Designing a minibinder against a Fagaceae RNase H domain protein

The target was an RNase H type-1 domain-containing protein from Fagaceae, possibly a single domain of it.

Target sequence: MQNWKPPTGQLYKLNFDAATFENGSGIGAVIRNAAEEVMVALSARGAVVVDSEEAEALACRKALEFAIDAGFSELIVEGDNAMVIKAVSSSSPNWSRLGVIYDDIGCLAAGLRYVVFNCIRRSANSVAHSLAHYATVLDEKIVWLEDSPPPARDALYFDSFVING

Starting binder sequence: QSEEIFEWLKEKALAELRRSIEEMKKKGASESKIRRVRIVIISKYGDLVDPKERAEFKRIAKKALDEIIEEALRQ

Structure prediction before any mutation:
């Protein structure tokens, strides 16, 4: 079981995830600092998707847009879909049906001062997962500003407890 | 008509930002929190803009919103 770890130094860690359902998808994103504080968080409805890779790729794009709009430029980005993380980490052309989405992510990433993409297990991504799942019941997106999102309260507690004891 | 809606949305975003900052100052909000209120405004109004114009709206709105925020913090 992998546990979430805070970023080091002045870096911020962005976790994202997606949930899929019959008439759409859910997107979750959270940015935390080295002190484990939530800087911003997002729970939003997404598009109707064909599969989980598409949902995760769209969530990654939305999470990066969100981070840039919030003013973050140095990010460790974590997701739990290995295909998506591999695709966004690669410098090779992406010829998949999702190539346009991956190109968009590449353009967004190129605008950041520092970015790395890491694949993590779901157990280390539970805050983002909770936010993505919560989005399935939303009509309008919710943004939390320097506040702990209630839908992810248990996940945030778990991450902090494991780290600190 | 796209241009007309675009300008109307920009005006609404700026007005809401000014009101939000005044309320936050009355409550003693920190400088950090005031600087980050931009994300709430961009998120709300950016979704109302035609997807093709969204990036341009964010660039123009961000500049104007940041100017208002900096002026307000200079008090």
């Amino acid at each position: 079981m992998q546990n979430w770890k805070p970023p080091t130094g002045q870096l911020y860690k962005l976790n994202f995830d997606a949930a899929t359902f019959e008439n759409g998808s859910g997107i979750g994103a959270v940015i935390r600092n080295a002190a484990e504080e939530v800087m911003v968080a997002l729970s939003a409805r997404g598009a109707v998707v064909v599969d989980s890779e598409e949902a995760e790729a769209l969530a990654c794009r939305k999470a990066l847009e969100f981070a840039i709009d919030a003013g973050f430029s140095e990010l460790i980005v974590e997701g739990d879909n290995a295909m998506v993380i591999k695709a966004v980490s690669s410098s090779s052309p992406n010829w998949s049906r999702l190539g346009v989405i991956y190109d968009d992510i590449g353009c967004l990433a190129a605008g950041l001062r520092y970015v790395v993409f890491n694949c993590i297990r779901r157990s280390a991504n539970s805050v983002a997962h909770s936010l993505a799942h919560y989005a399935t019941v939303l009509d309008e997106k919710i943004v939390w500003l320097e506040d702990s999102p209630p839908p992810a309260r248990d996940a945030l507690y778990f991450d902090s407890f494991v780290i600190n004891g | 008509q796209s241009e007309e809606i675009f300008e109307w949305l920009k005006e609404k975003a700026l007005a809401e930002l000014r009101r939000s900052i005044e309320e936050m100052k009355k409550k003693g909000a920190s400088e950090s929190k005031i600087r980050r209120v931009r994300i709430v405004i961009i998120s709300k109004y950016g979704d109302l803009v035609d997807p093709k114009e969204r990036a341009e709206f964010k660039r123009i709105a961000k500049k104007a919103l940041d100017e208002i925020i900096e002026e307000a913090l200079r008090q």

All structures and outcomes described here were predicted by computer models, and none was checked in the laboratory.

The first design made the substitution V37K in helix 2 of the binder, where the valine only grazed target L145. It ranked lower than the starting sequence, which remained the reference, meaning the best design so far. The binder could no longer be placed reliably on the target, perhaps because a long, charged side chain was hard to accommodate beside a nonpolar leucine.

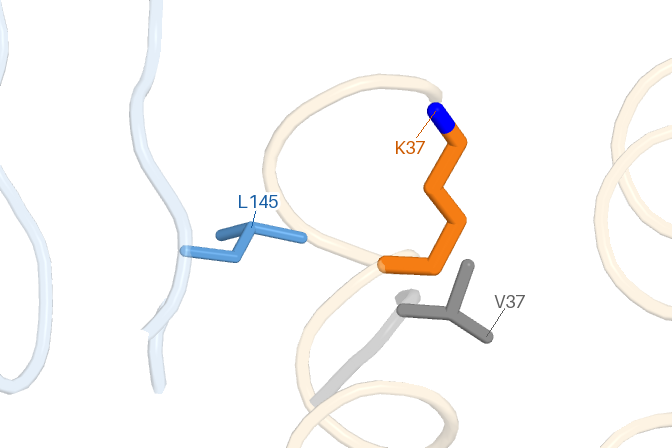
Binder substitution V37K beside target L145, with the old side chain in gray, the new one in orange and the target residue in blue. Dashes in these pictures mark polar contacts in a single prediction; only those that persist from model to model count as bonds in the text.

P51F replaced a proline in binder helix 3 that had no consistent contact with the target. The design ranked far higher and became the reference. F51 lay against target R61, E65, D104 and L108, and elsewhere binder D47 gained a salt bridge to target K62. The broad ring probably covered both the leucine and the hydrocarbon portions of the charged side chains, giving helix 3 an anchor.

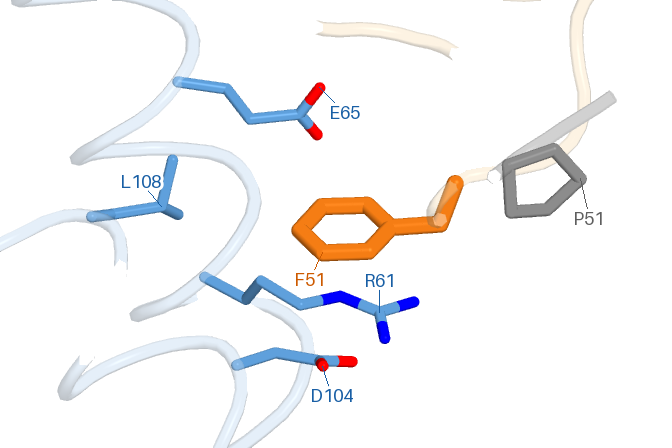
P51F with target R61, E65, D104 and L108, the earlier binder overlaid on the new pose.

K62R changed the binder's own K62, a helix 3 residue without a regular partner on the target. The ranking was essentially unchanged, and the substitution was not kept. The arginine formed a salt bridge with target D69, which may have added little because binder K58 already paired with that aspartate.

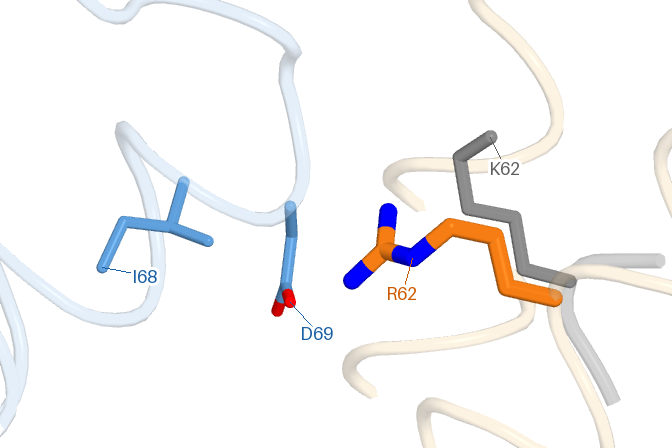
Binder substitution K62R with target I68 and D69.

S32Q/F51R/A55I altered both helices. Binder S32, in helix 2, had hydrogen bonded to target E146, F51 had covered target R61, E65, D104 and L108, and A55, in helix 3, had made no lasting contact. The combination ranked worse than the reference. Neither Q32 nor I55 engaged the target, while R51 paired with target E65 but sat against the like-charged target R61. Trading the ring for a charge was a plausible cause, though the three effects could not be separated.

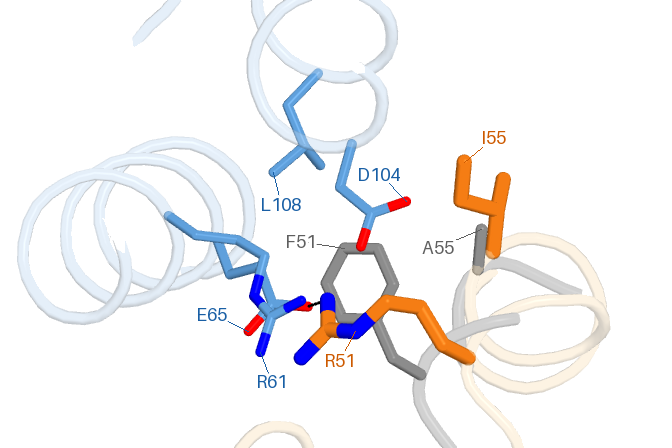
F51R and A55I with target R61, E65, D104 and L108.

K52R exchanged a helix 3 lysine that formed a salt bridge with target D104. This design ranked about level with the reference, so the lysine stayed. Arginine made the same bridge, suggesting that either positive side chain could serve here.

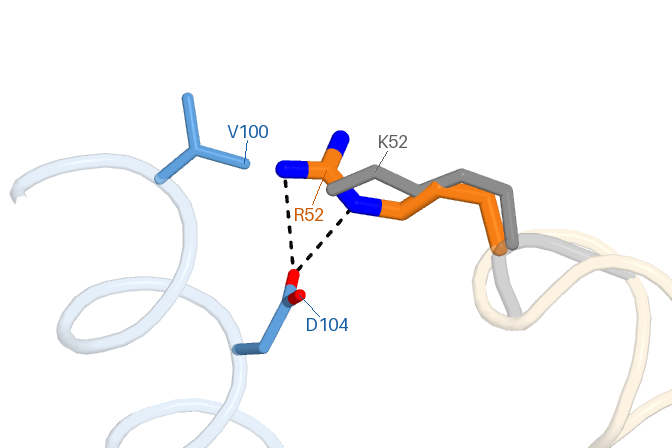
K52R with target V100 and D104.

R54Q replaced a helix 3 arginine that paired with target E65 while lying near the positive charge of target K62. It was computed to be strongly unfavorable. The glutamine only brushed E65, and binder K58 also lost its salt bridge to that residue. Farther away, binder I39 and V40 came off target L145. Any relief from repulsion was apparently outweighed by the loss of a side chain that helped seat the binder.

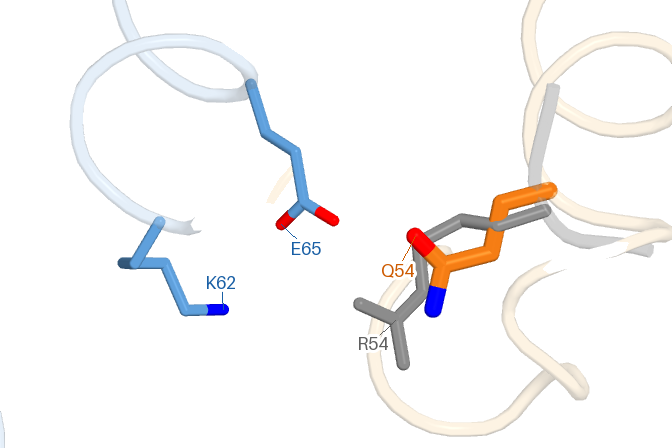
R54Q with target K62 and E65.

R54K put a lysine in place of the same arginine, next to target E65 and K62. The design ranked far below the reference. K54 kept both the salt bridge and the nearby like charge, although the bridge from binder K58 to target E65 disappeared again. Positive charge alone was evidently insufficient, and the reach and multiple hydrogen bond donors of arginine may have mattered.

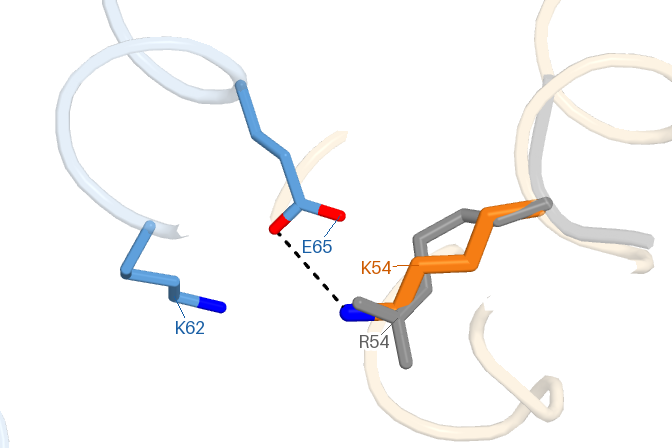
R54K with target K62 and E65.

D47W introduced tryptophan into helix 2, where the aspartate had formed salt bridges with target K62 and K141. It ranked much worse, and no dependable arrangement of the complex emerged. A bulky, neutral ring probably could not stand in for a small carboxylate between two lysines.

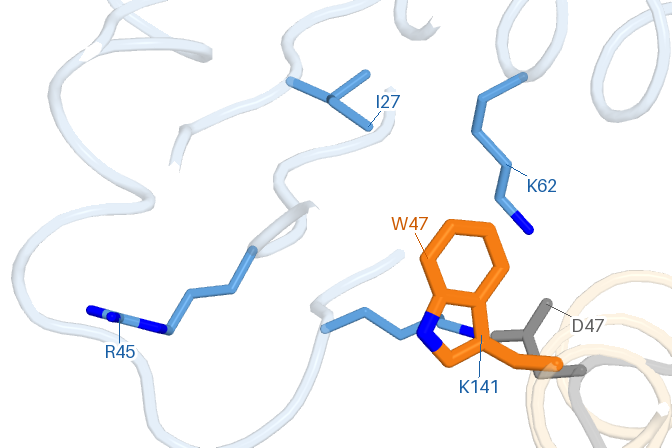
D47W with target I27, R45, K62 and K141.

R54Y placed an aromatic residue at the helix 3 position that had paired with target E65. The result was a much lower ranking. Y54 found no stable partner, and contacts changed along helix 2: target E146 met binder S30 and K33 instead of R36, and binder I39 lost target L145. With glutamine, lysine and tyrosine all rejected, the position seemed to need the particular shape of arginine along with its charge.

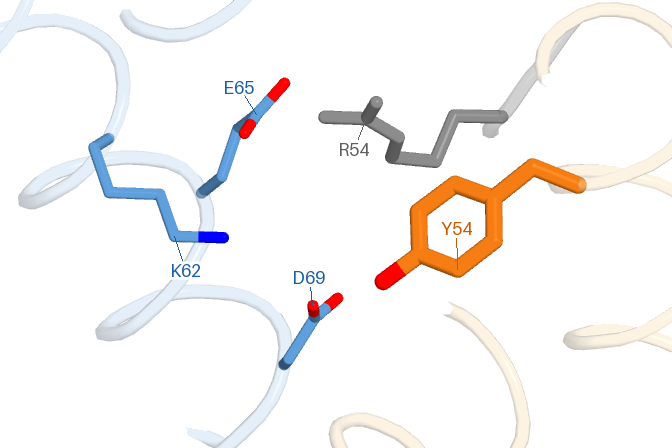
R54Y with target K62, E65 and D69.

V40I added one carbon to a binder helix 2 residue that rested against target V143 and L145. It was computed to be about neutral and was not adopted. Isoleucine touched the same residues, so this nonpolar strand surface appeared to accept the extra bulk without rewarding it.

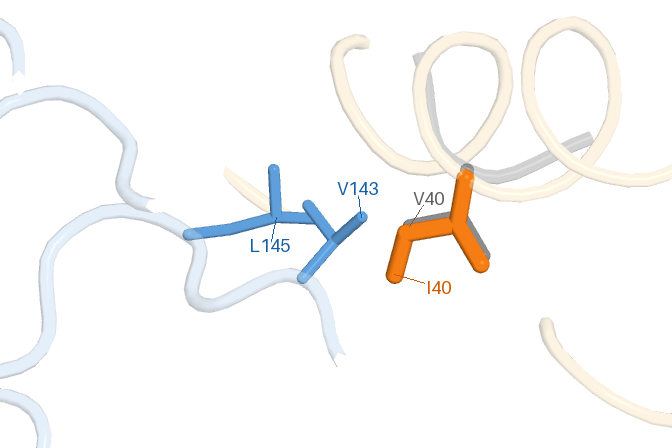
Binder substitution V40I with target V143 and L145.

I39P changed the neighboring helix 2 residue, which had nestled against target F66, A70 and L145. The design ranked lower. Proline retained only the contact with A70. Reduced nonpolar contact was one likely cost, and strain in the helix was another, since proline cannot donate a backbone hydrogen bond.

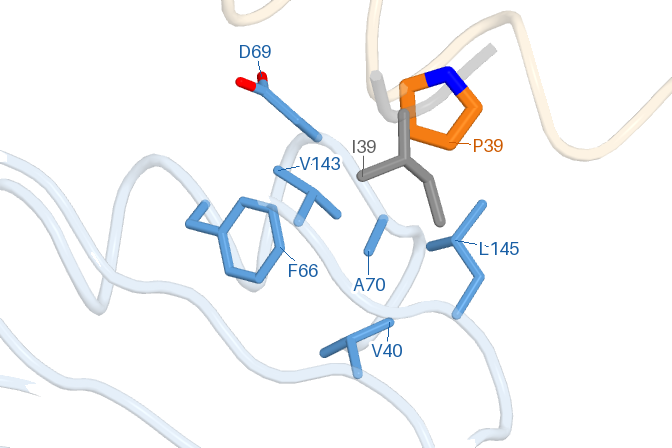
I39P with nearby target residues, including F66, A70 and L145.

V37A shortened the helix 2 valine at the edge of target L145. This substitution was computed to be favorable and joined P51F in the reference. The alanine had no persistent target contact. Binder R36 traded its salt bridge with target E146 for a hydrogen bond to the backbone of target V143, and binder I39 lost target L145. These contacts did not clearly explain the gain, but a small, helix-favoring residue may have let the helix settle better, consistent with the earlier lysine result.

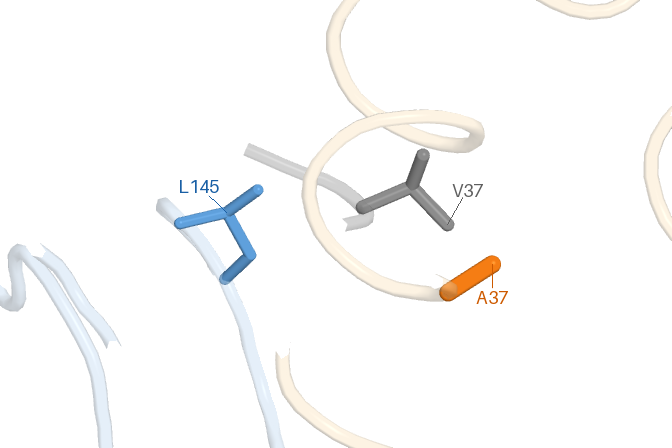
V37A beside target L145.

F51L put leucine in place of the helix 3 ring that covered target R61, E65, D104 and L108. It ranked far worse than the updated reference. L51 held none of those contacts, the binder shifted on the target, and binder R54 lost its salt bridge to target E65. Being hydrophobic was apparently not enough to span this patch.

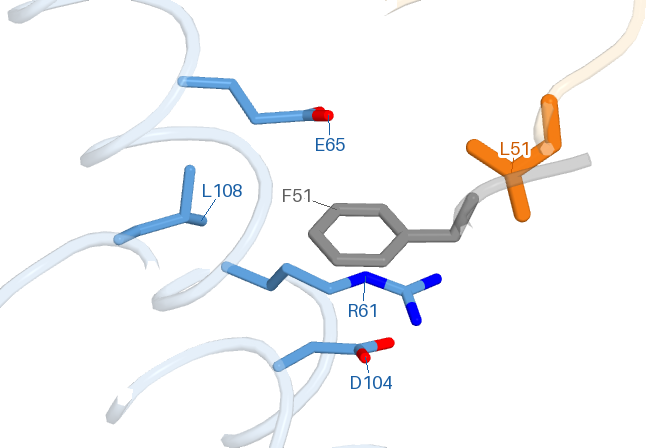
F51L with target R61, E65, D104 and L108.

D47N swapped the helix 2 aspartate bridging target K62 and K141 for an amide of nearly the same size. The design ranked far lower. N47 made just a hydrogen bond to target K62, and binder F51 lost touch with target L108. Because the shape had changed so little, this result, together with D47W, pointed to negative charge as the important property.

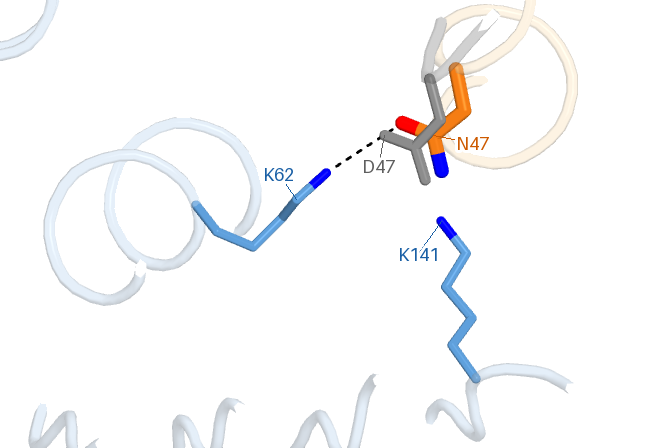
D47N with target K62 and K141.

F51V brought a short, branched side chain to the position facing target R61, E65, D104 and L108. It was computed to be highly unfavorable. As with leucine, the new residue did not hold the patch and the binder moved, with binder V40 also leaving target V143. The large, flat ring thus seemed to help set the position of the whole binder.

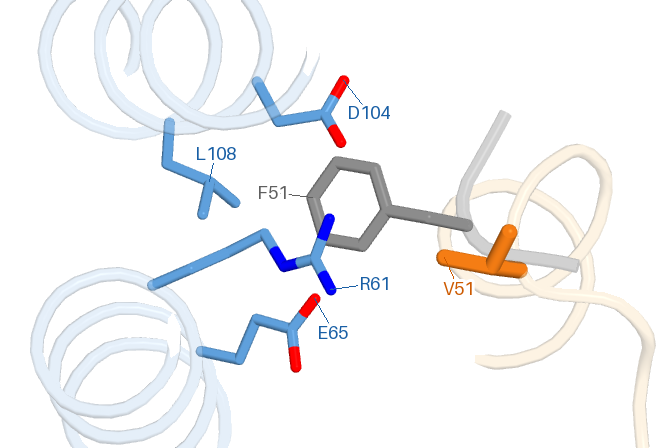
F51V with target R61, E65, D104 and L108.

R35Q/R36K/F51I combined two helix 2 substitutions with another at the ring position. Binder R35 had skimmed target L145, while R36 had lain against L145 and hydrogen bonded to the backbone of target V143. The design ranked worse. Q35 had no regular contact, K36 formed a salt bridge with target E146, and I51 kept target R61 and D104 but not E65 or L108. Reduced coverage of that patch may have contributed, although no substitution was examined alone.

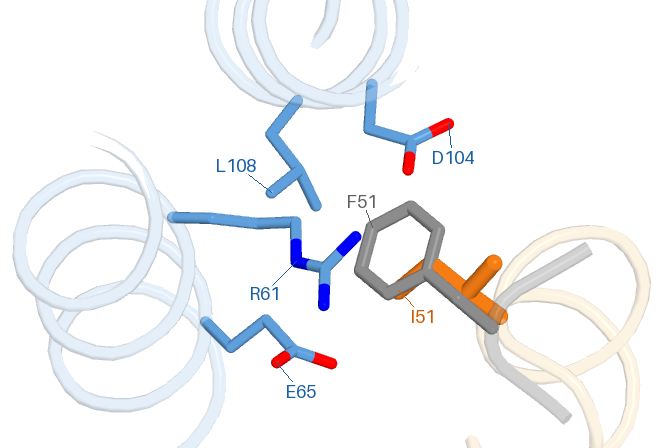
F51I with target R61, E65, D104 and L108.

R36H/I39R/I42H changed three successive turns of helix 2. In the reference, binder R36 met target V143 and L145, I39 met target A70, and I42 met target D69. The combination ranked much lower, and its placement on the target was too uncertain to assign contacts. Making two nonpolar contact residues polar could have disrupted this face of the helix, but the individual costs remained unknown.

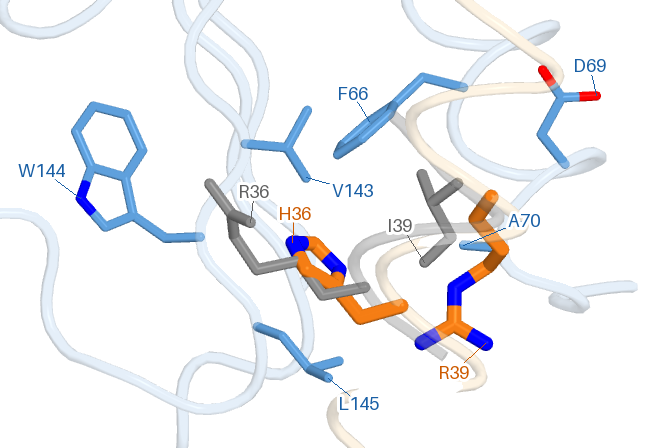
I39R and R36H with nearby target residues, including F66, A70, V143 and L145.

S32Q/R38Y/A55Q involved two positions in helix 2 and one in helix 3. Binder S32 had lightly touched target L145 and E146, R38 had hydrogen bonded to the backbone of target D69, and A55 had lacked a steady partner. The design ranked higher and became the reference. Q32 only grazed target E146, Y38 preserved the backbone hydrogen bond, and Q55 reached target L108. Binder R36 moved from target V143 and L145 back to its salt bridge with E146, while binder I39 regained L145. Extending the contact area beside binder F51 may have helped, but the gain belonged to the three substitutions as a group.

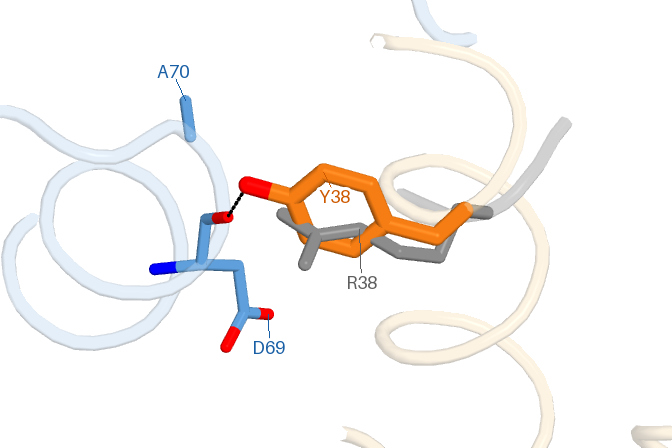
R38Y with target D69 and A70.

That design was the best overall. It carried S32Q/V37A/R38Y/P51F/A55Q, ranked far above the starting binder and had a confidently predicted interface.

Final binder sequence: QSEEIFEWLKEKALAELRRSIEEMKKKGASEQKIRRAYIVIISKYGDLVDFKERQEFKRIAKKALDEIIEEALRQ

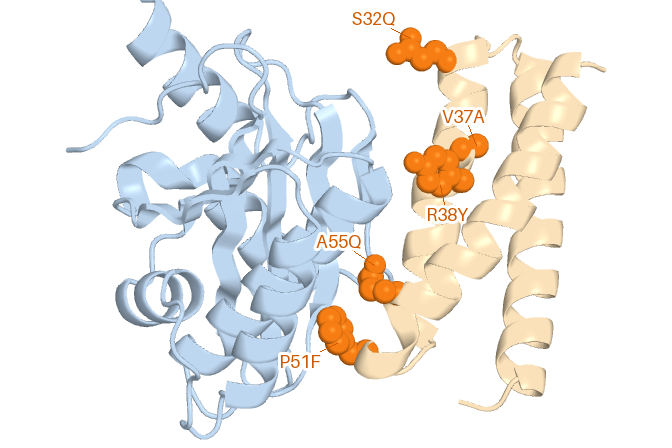
The whole final complex, with the target in pale blue, the binder in pale orange and the side chains that differ from the start as orange spheres.

Against this target, the predictions most clearly favored three binder residues: phenylalanine at 51 over target R61, E65, D104 and L108, a negatively charged aspartate at 47 between target K62 and K141, and arginine at 54 facing target E65. Further positive charges met acidic neighbors, with either lysine or arginine at binder position 52 pairing with target D104, and binder K58 pairing with target E65 and D69.

Along helix 2, the favored design set nonpolar I39, V40 and I42 against target A70, L145, V143 and D69. Around them, binder R36 paired with target E146, Y38 hydrogen bonded to the backbone of target D69, and S43 hydrogen bonded to target K141. Alanine was preferred at binder position 37, and Q32, Y38 and Q55 were favored as a set.

The predictions argued against smaller aliphatic residues at binder position 51, loss of the charge at 47, and replacement of R54, even by lysine. They also disfavored lysine at 37, proline at 39 and the combined polar substitutions at 36, 39 and 42. An additional salt bridge from binder position 62 or a slightly larger side chain at 40 brought no computed benefit.